# An antibody Fv against a Nonomuraea acyl carrier protein

The target was an acyl carrier protein from an unclassified Nonomuraea. Its site was a mostly helical surface where acidic side chains lay among hydrophobic and polar ones.

Target sequence: MTDDQITDVLRGHCARVLGVSPAQIGPHTDLREELDADSLDFAELHAVVEDEWGTFADDRLQRVRTVADMAAVIRRHLTAVGG

Starting Fv: VH: EVQLVQSGAEVKKPGSSVKVSCKASGGSFRYRGINWVRQAPGQGLEWMGGILVAIGLTNYAQKFQGRVTITADESTSTAYMELSSLRSEDTAVYFCARGGDEDGRGLAIWGQGTMVTVSS VL: QSVLTQPPSASGTPGLRVTISCSGSSSISDRSRVNWYQHLPGTAPKLLIHSNDNRPSGVPDRFSGSKSGTSASLAISGLQSEDEADYYCAAEQRGGLSLVFGGGTKLTVL

The predicted pose of the binder on its target:
Amino acid sequence: MTDDQITDVLRGHCARVLGVSPAQIGPHTDLREELDADSLDFAELHAVVEDEWGTFADDRLQRVRTVADMAAVIRRHLTAVGG
Amino acid sequence: EVQLVQSGAEVKKPGSSVKVSCKASGGSFRYRGINWVRQAPGQGLEWMGGILVAIGLTNYAQKFQGRVTITADESTSTAYMELSSLRSEDTAVYFCARGGDEDGRGLAIWGQGTMVTVSS
Amino acid sequence: QSVLTQPPSASGTPGLRVTISCSGSSSISDRSRVNWYQHLPGTAPKLLIHSNDNRPSGVPDRFSGSKSGTSASLAISGLQSEDEADYYCAAEQRGGLSLVFGGGTKLTVL
């Protein structure tokens, strides 16, 4: 997948989980402070990311706050598995 | 359909412990928080704590900190609540509850409740 | 320690509207999510409203919720005898996986 494809998929999932329009989510929008995401939201996002791209052995999603951060975690994972 | 089925009623002596189980069938055990809520006779609902397995989070109400332990076993989709140093005022119905599968906000799904009676 | 205050009782006439209040300056804010539960003794509680004003599927549309400032409100229109129950507000605490319940309101339908 290209970087743009990953980001678009992530924006869609974040919008659905948080109940907002994808237009409200930029690559650097702080999901916790600007959109009120909490541990329950991040647990659901965690599930969705793992369904799409598989389980991440060495990376953690709990520290991410933006779509760009999530995309970076996913890119490192896909590079590690040759994907 | 998601169901939460709790262990049966218990009669306990003061100073002992009780461990209540909550088995989930169907649904997203790992990705929804299991919450524990009790109601003593003549009293209101009281949140005790919860566990969210996906991110390794366990939280307790301040009132129960140090006496309550909440755990989960993913292989059996079962959460547990253990309350120690029991007193007569711990006599209550204990519920487990979680958010729904489509919308995880609010406690949409409840177990049937477990009566715990603490008496000498 | 957070406290949510509800009137201990309320009454309403069949077919009319009743409102149950919930207030707590330390538990309810702009970012708070307030839930409402109906509880009949001997049964498990039932979720009526989550996230201040969201009504789950299967809950009649005569139940509605709102939040303003440090207060939340449950309104029941077209009151029916089956609505006689205990009603609890609950505030989700910041960070998730944490709740504070109000003391409950016993609603009598006369």
């Amino acid at each position: 997948m290209t970087d743009d494809q990953i980001t678009d998929v992530l924006r869609g999932h974040c919008a659905r989980v948080l109940g907002v329009s994808p237009a409200q989510i930029g690559p650097h929008t702080d999901l916790r402070e600007e959109l009120d995401a909490d541990s329950l939201d991040f647990a659901e996002l965690h599930a969705v990311v793992e369904d799409e791209w598989g389980t991440f052995a060495d990376d953690r999603l709990q520290r991410v706050r933006t779509v760009a951060d999530m995309a970076a975690v996913i890119r490192r994972h896909l590079t590690a598995v040759g994907g | 359909e998601v169901q939460l089925v709790q262990s049966g009623a218990e009669v306990k002596k003061p100073g002992s412990s009780v461990k209540v189980s909550c088995k989930a069938s169907g649904g997203s055990f790992r990705y929804r928080g299991i919450n524990w809520v009790r109601q003593a006779p003549g009293q209101g609902l009281e949140w005790m704590g919860g566990i969210l397995v996906a991110i390794g989070l366990t939280n307790y109400a301040q009132k129960f900190q140090g006496r309550v332990t909440i755990t989960a076993d993913e292989s059996t989709s079962t959460a547990y609540m253990e309350l120690s140093s029991l007193r007569s005022e711990d006599t209550a119905v204990y519920f487990c509850a979680r958010g729904g599968d489509e919308d995880g906000r609010g406690l949409a799904i409840w177990g049937q409740g477990t009566m715990v009676t603490v008496s000498s | 320690q957070s406290v949510l205050t509800q009137p201990p009782s309320a009454s309403g006439t069949p077919g009319l509207r009743v409102t149950i209040s919930c207030s707590g300056s330390s538990s309810i804010s702009d970012r708070s999510r307030v839930n409402w539960y109906q509880h009949l003794p001997g049964t498990a509680p039932k979720l009526l409203i989550h996230s201040n004003d969201n009504r789950p599927s299967g809950v009649p549309d005569r139940f509605s919720g709102s939040k303003s400032g440090t207060s939340a409100s449950l309104a029941i229109s077209g009151l029916q005898s089956e609505d006689e129950a205990d009603y609890y507000c609950a505030a989700e605490q910041r960070g998730g996986l944490s709740l504070v319940f109000g003391g409950g309101t016993k609603l009598t339908v006369l």

All structures and binding outcomes here were predicted by computation, not measured. Binder residues carry H: for the heavy chain or L: for the light chain, target residues have no prefix, and numbering is sequential along each chain.

At the start, H:Y31 and H:R32 in CDR-H1 faced E44, A47 and E50, while H:L52 and H:I55 in CDR-H2 lay over the region around S39. H:R105, L:R31 and L:R33 met the aspartate cluster D36, D38 and D41, and the backbone of L:G95 hydrogen-bonded to S39.

## The heavy-chain loops along the helix

The first variant, H:Y31R/H:I55L, raised predicted binding. H:Y31 had rested on A47 and hydrogen-bonded to E50; the arginine lay against E44 and formed a salt bridge with D51, a natural match for this acidic stretch. Where H:I55 had reached only S39, leucine also covered F42, A43 and Q62, with a backbone hydrogen bond to Q62. Nearby, H:R30 paired with E50, and H:A54 gained contact with A43 and a backbone hydrogen bond to H46. Both replacements were carried forward.

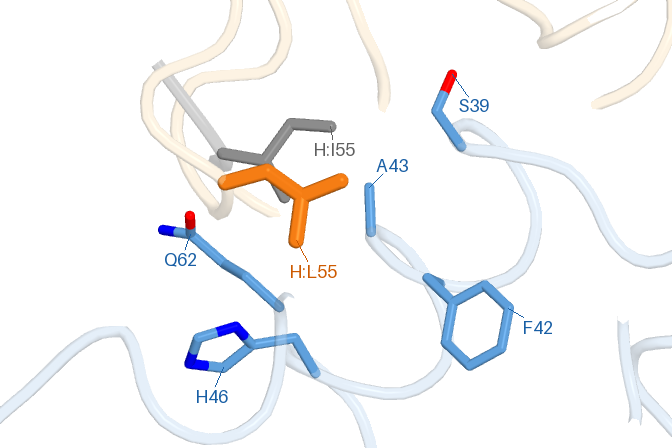
H:I55L beside S39, F42, A43, H46 and Q62, with the old side chain gray, the new one orange and target residues blue. Only one of the repeated predictions is pictured each time, with dashes for its possible hydrogen bonds; the description keeps to bonds found in a majority of the models.

With H:L55Y/H:G56F, modelled binding came out far weaker than for the best design so far. The leucine had been well packed, H:G56 had made no steady contact, and neither new residue could be placed reliably. Adjacent aromatic rings may have been too bulky for this loop.

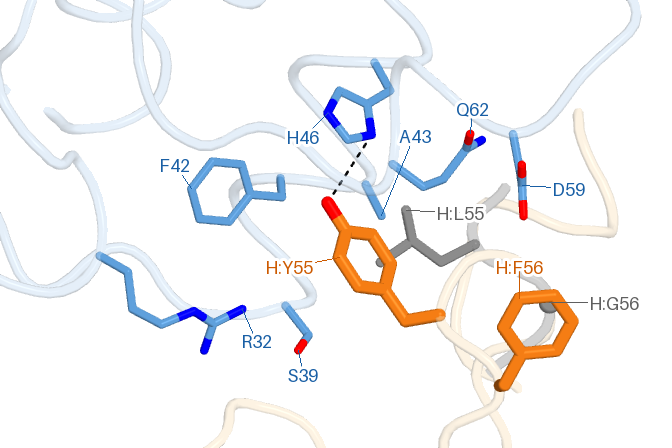
H:L55Y/H:G56F with target residues including F42, H46, D59 and Q62.

As for the reversion H:L55I, it was predicted to bind worse. Isoleucine touched A43, H46 and Q62 but gave up S39, F42 and the hydrogen bond to Q62, while H:A54 lost its bond to H46. This isolated a preference for leucine, whose branch point lies farther from the backbone and probably fitted the surface better.

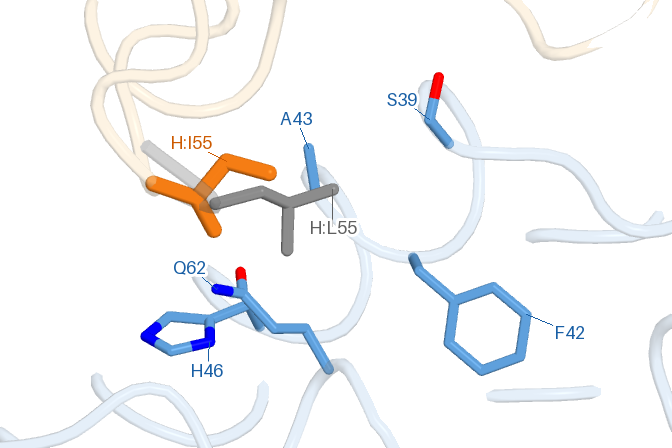
H:L55I against S39, F42, A43, H46 and Q62.

In the H:R31Y/H:D101L variant, predicted recognition was poorer than in the best design so far. Tyrosine exchanged the E44 contact and D51 salt bridge for packing against A43, H46, A47 and Q62. H:D101 in CDR-H3 had had no steady partner, and leucine only grazed E44, V48 and D51. The Fv shifted: H:S28 and H:R32 reached A47 and H:R32 paired with D51, but H:R30 left E50 and H:L52 left S39 and L40. The new contacts apparently did not repay those losses.

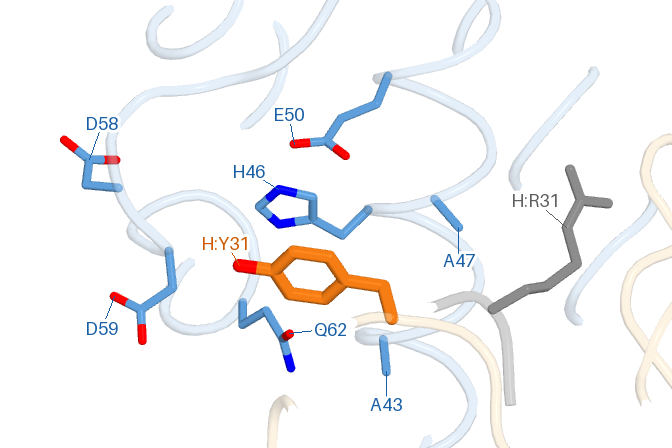
H:R31Y with target residues including A43, H46, A47, E50 and Q62.

## The loops around S39 and L40

After H:G104P/L:L97F, computed binding deteriorated sharply. H:G104 had made no lasting contact, and L:L97 in CDR-L3 had only brushed S39 and L40. No dependable arrangement emerged for the variant. Proline might have distorted the loop beside H:R105, or phenylalanine might have crowded the target.

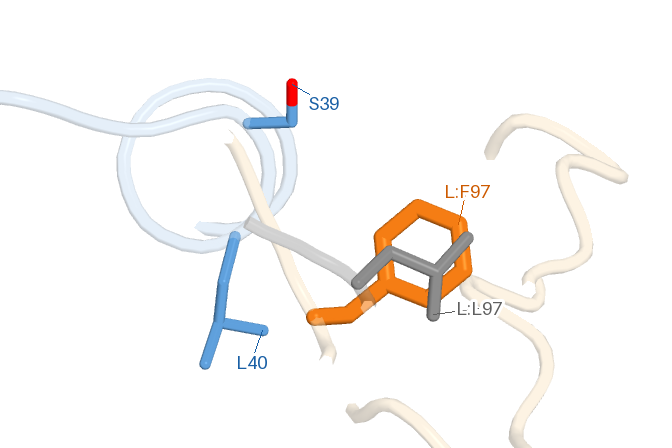
L:L97F next to S39 and L40.

H:G56S left predicted binding about where it was. Neither glycine nor serine engaged the target steadily, so a small polar side chain seemed tolerated without adding anything. Glycine was kept.

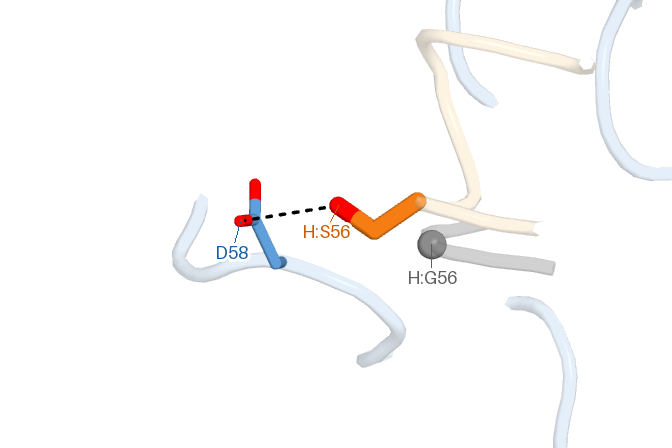
H:G56S near D58.

With L:G96P, expected binding came out much weaker than for the best design so far. The glycine had skimmed D38, S39 and L40, and the proline could not be positioned with confidence. Proline restricts the backbone and removes its amide hydrogen, which could have upset the neighbouring bonds from L:G95 to S39.

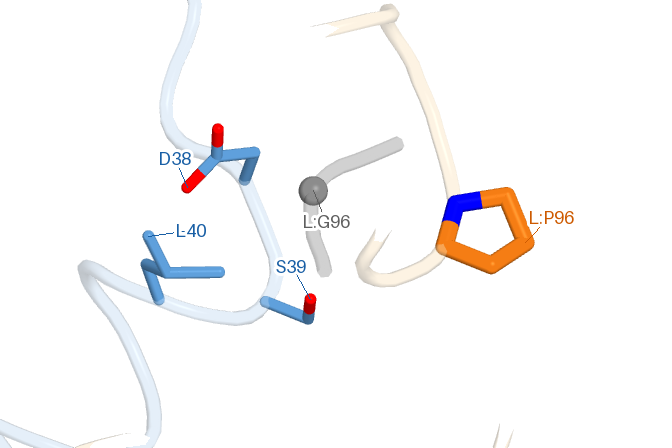
L:G96P laid onto the earlier design's pose, with D38, S39 and L40.

The H:L55F/L:R33S variant was predicted to bind far worse. It put a ring in place of the leucine lying against F42 and A43, and removed the CDR-L1 arginine that paired with D38. The resulting complex was uncertain, and either replacement could have been responsible.

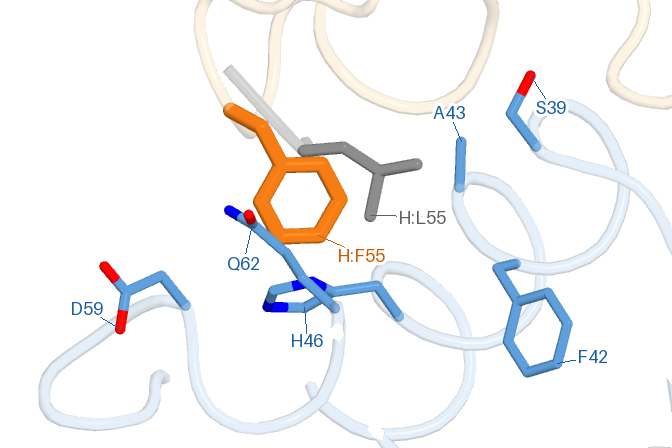
H:L55F overlaid on the earlier pose, near S39, F42, A43, H46 and Q62.

In the H:L55F/H:G56D variant, modelled recognition was also much poorer. Phenylalanine kept leucine's packing partners but not its hydrogen bond to Q62, and aspartate, like glycine, found no steady partner. The Fv moved, pairing H:R31 with E50 and L:R33 with D41, while H:R30 lost E50 and H:A54 lost A43 and H46. The ring may have displaced the loop, or the acidic target may have repelled the added charge.

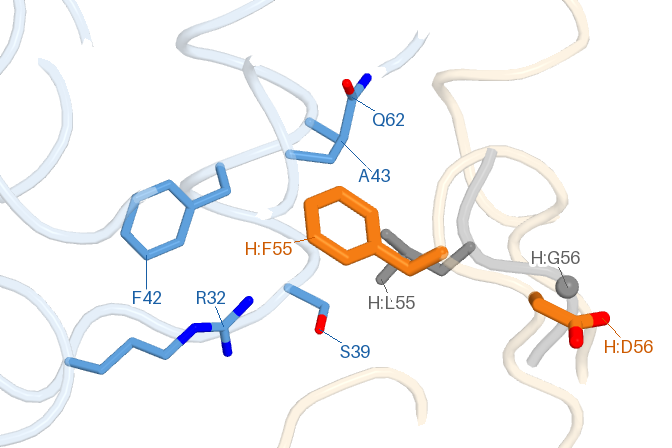
H:L55F/H:G56D near S39, F42, A43 and Q62, with the old binder laid onto the new pose.

Predicted binding after H:L52Q/L:G96S deteriorated greatly. H:L52 had sat against S39, L40 and A43, with L:G96 lightly touching the same end of the helix, and neither replacement had a trustworthy placement. A polar amide would plausibly cover L40 less well, though losing the glycine may also have mattered.

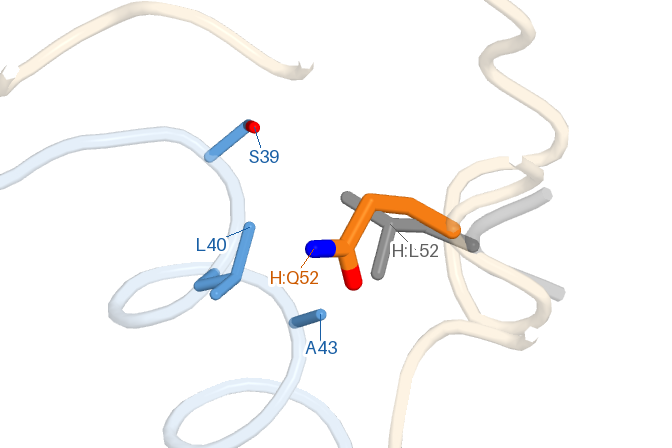
H:L52Q superimposed on the earlier pose, with S39, L40 and A43.

## The helix face around E44 and A47

H:R32Y sent predicted binding steeply down. Arginine had formed a salt bridge with E44, whereas tyrosine had no well-defined position. This variant alone could not distinguish the loss of charge from the arrival of a rigid ring.

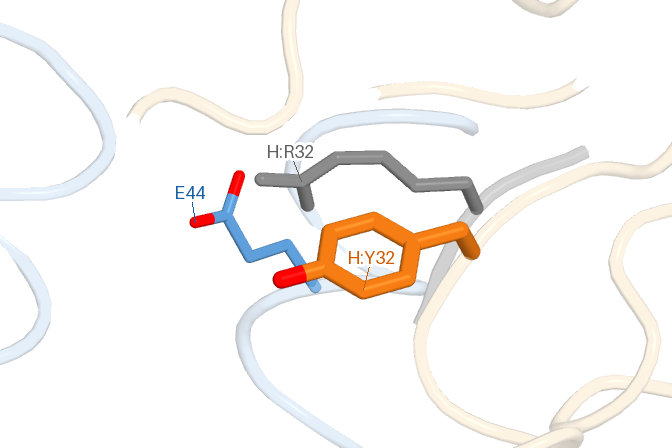
H:R32Y beside E44.

With H:R32A/H:A54I, computed binding came out stronger than for the best design so far. Alanine gave up the E44 salt bridge and made no steady contact. Isoleucine lost the backbone bond to H46 but extended the packing from A43 and H46 to A47, plausibly because the small target alanines left room for a larger hydrophobic group. H:L55 traded S39 and F42 for H46, and H:L52 released A43.

Both replacements were kept, though their contributions were not separated. The salt bridge was dispensable in this setting, which suggested that tyrosine's bulk had been part of the trouble at H:32.

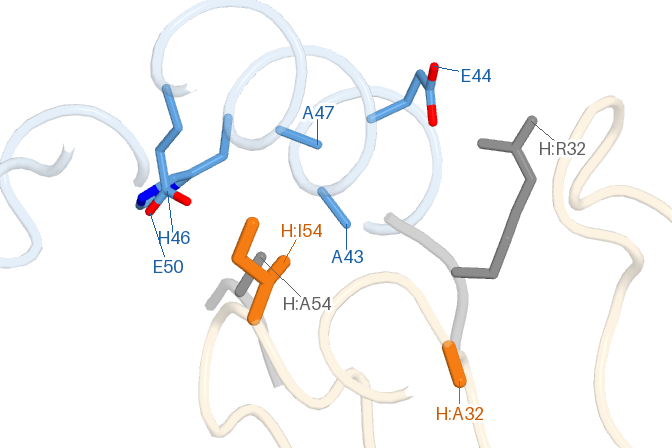
H:R32A/H:A54I with A43, E44, H46, A47 and E50.

## CDR-H3 and its neighbours

As for H:D101L/L:E92R, it was expected to bind far worse. H:D101 had lacked a steady contact, and L:E92 had sat near the like-charged D38, so a charge reversal looked attractive on paper. Yet no reliable complex emerged, and the contacts did not explain why.

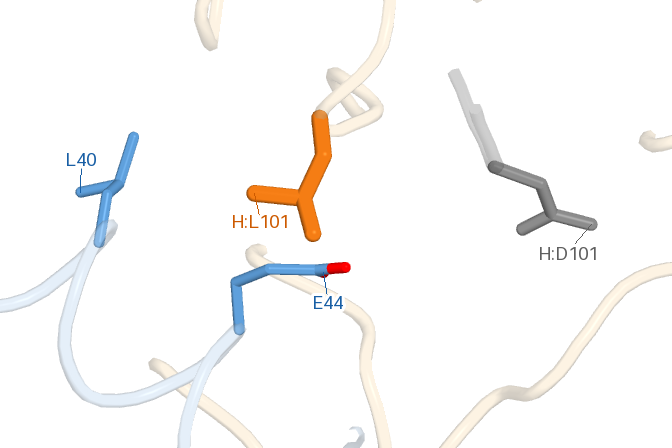
H:D101L laid onto the earlier pose, with L40 and E44.

In the H:D101R variant, predicted recognition improved over the best design so far. Neither residue contacted the target steadily, so direct contacts offered no explanation. Exchanging a negative charge for a positive one may have helped longer-range attraction to this acidic protein. The replacement was carried forward.

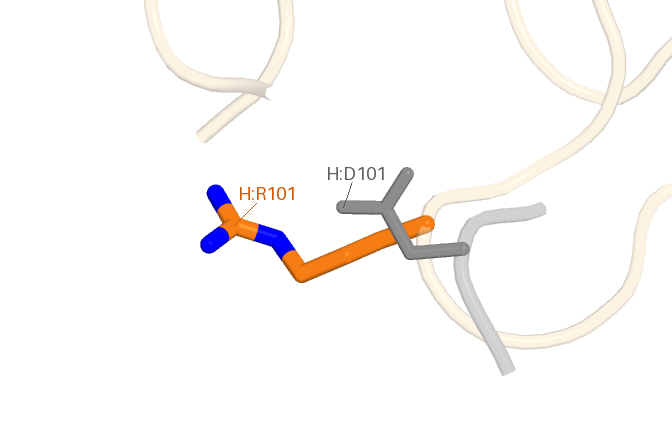
H:D101R, with no target residue close enough to be drawn.

After H:R30Y/H:R105H, modelled binding deteriorated severely. H:R30 had paired with E50, while H:R105 had bridged D38 and D41 and leaned on L40. The new residues could not be located with confidence. Tyrosine and a mostly neutral histidine were probably poor substitutes opposite carboxylates, although neither was tested alone.

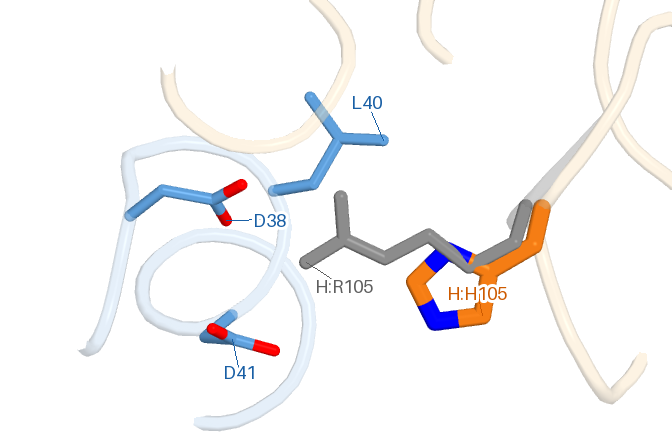
H:R105H overlaid on the earlier pose, with D38, L40 and D41.

H:L52W/H:G104M lowered predicted binding greatly. Tryptophan kept leucine's contacts with S39 and L40, reached A43 and hydrogen-bonded to S39, while methionine packed against L40, which glycine had only grazed. These added contacts did not account for the result, but the Fv shifted, perhaps pushed aside by the extra bulk.

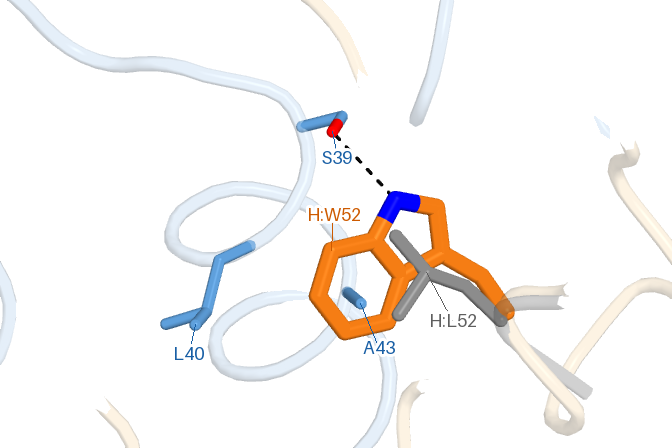
H:L52W against S39, L40 and A43.

## The interface as a whole

The best design overall carried H:Y31R/H:R32A/H:A54I/H:I55L/H:D101R. It was predicted to bind far better than the starting Fv, with a confidently modelled interface.

Final Fv: VH: EVQLVQSGAEVKKPGSSVKVSCKASGGSFRRAGINWVRQAPGQGLEWMGGILVILGLTNYAQKFQGRVTITADESTSTAYMELSSLRSEDTAVYFCARGGREDGRGLAIWGQGTMVTVSS VL: QSVLTQPPSASGTPGLRVTISCSGSSSISDRSRVNWYQHLPGTAPKLLIHSNDNRPSGVPDRFSGSKSGTSASLAISGLQSEDEADYYCAAEQRGGLSLVFGGGTKLTVL

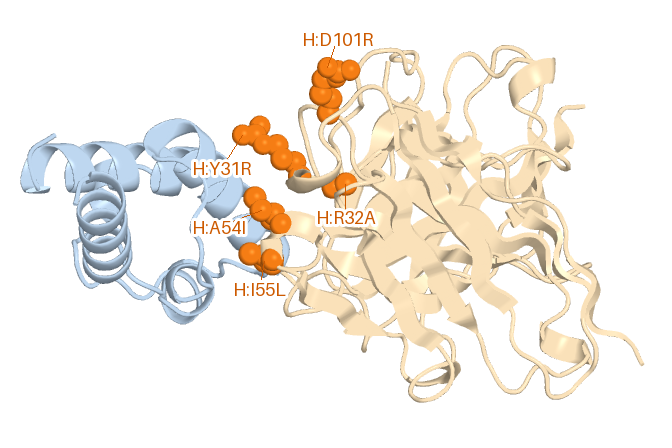
The final complex, with the target pale blue, the binder pale orange and side chains that differ from the start as orange spheres.

The predictions favored an aliphatic centre flanked by arginines. H:L52 covered S39 and L40, H:I54 lay along A43, H46, A47 and E50, and H:L55, where leucine beat isoleucine, met A43, H46 and Q62. On one flank, H:R30 and H:R31 paired with E50 and D51. On the other, H:R105, L:R31 and L:R33 engaged the D36, D38 and D41 cluster, beside the backbone bonds from L:G95 to S39. Arginine was also favored over aspartate at H:101, and alanine sufficed at H:32 alongside H:I54.

The predictions disfavored tyrosine at H:32 and proline at L:96. Less certainly, because the replacements came in pairs, they also argued against aromatic bulk in CDR-H2, replacing H:G104, and removing the arginines that met the acidic ends of the site.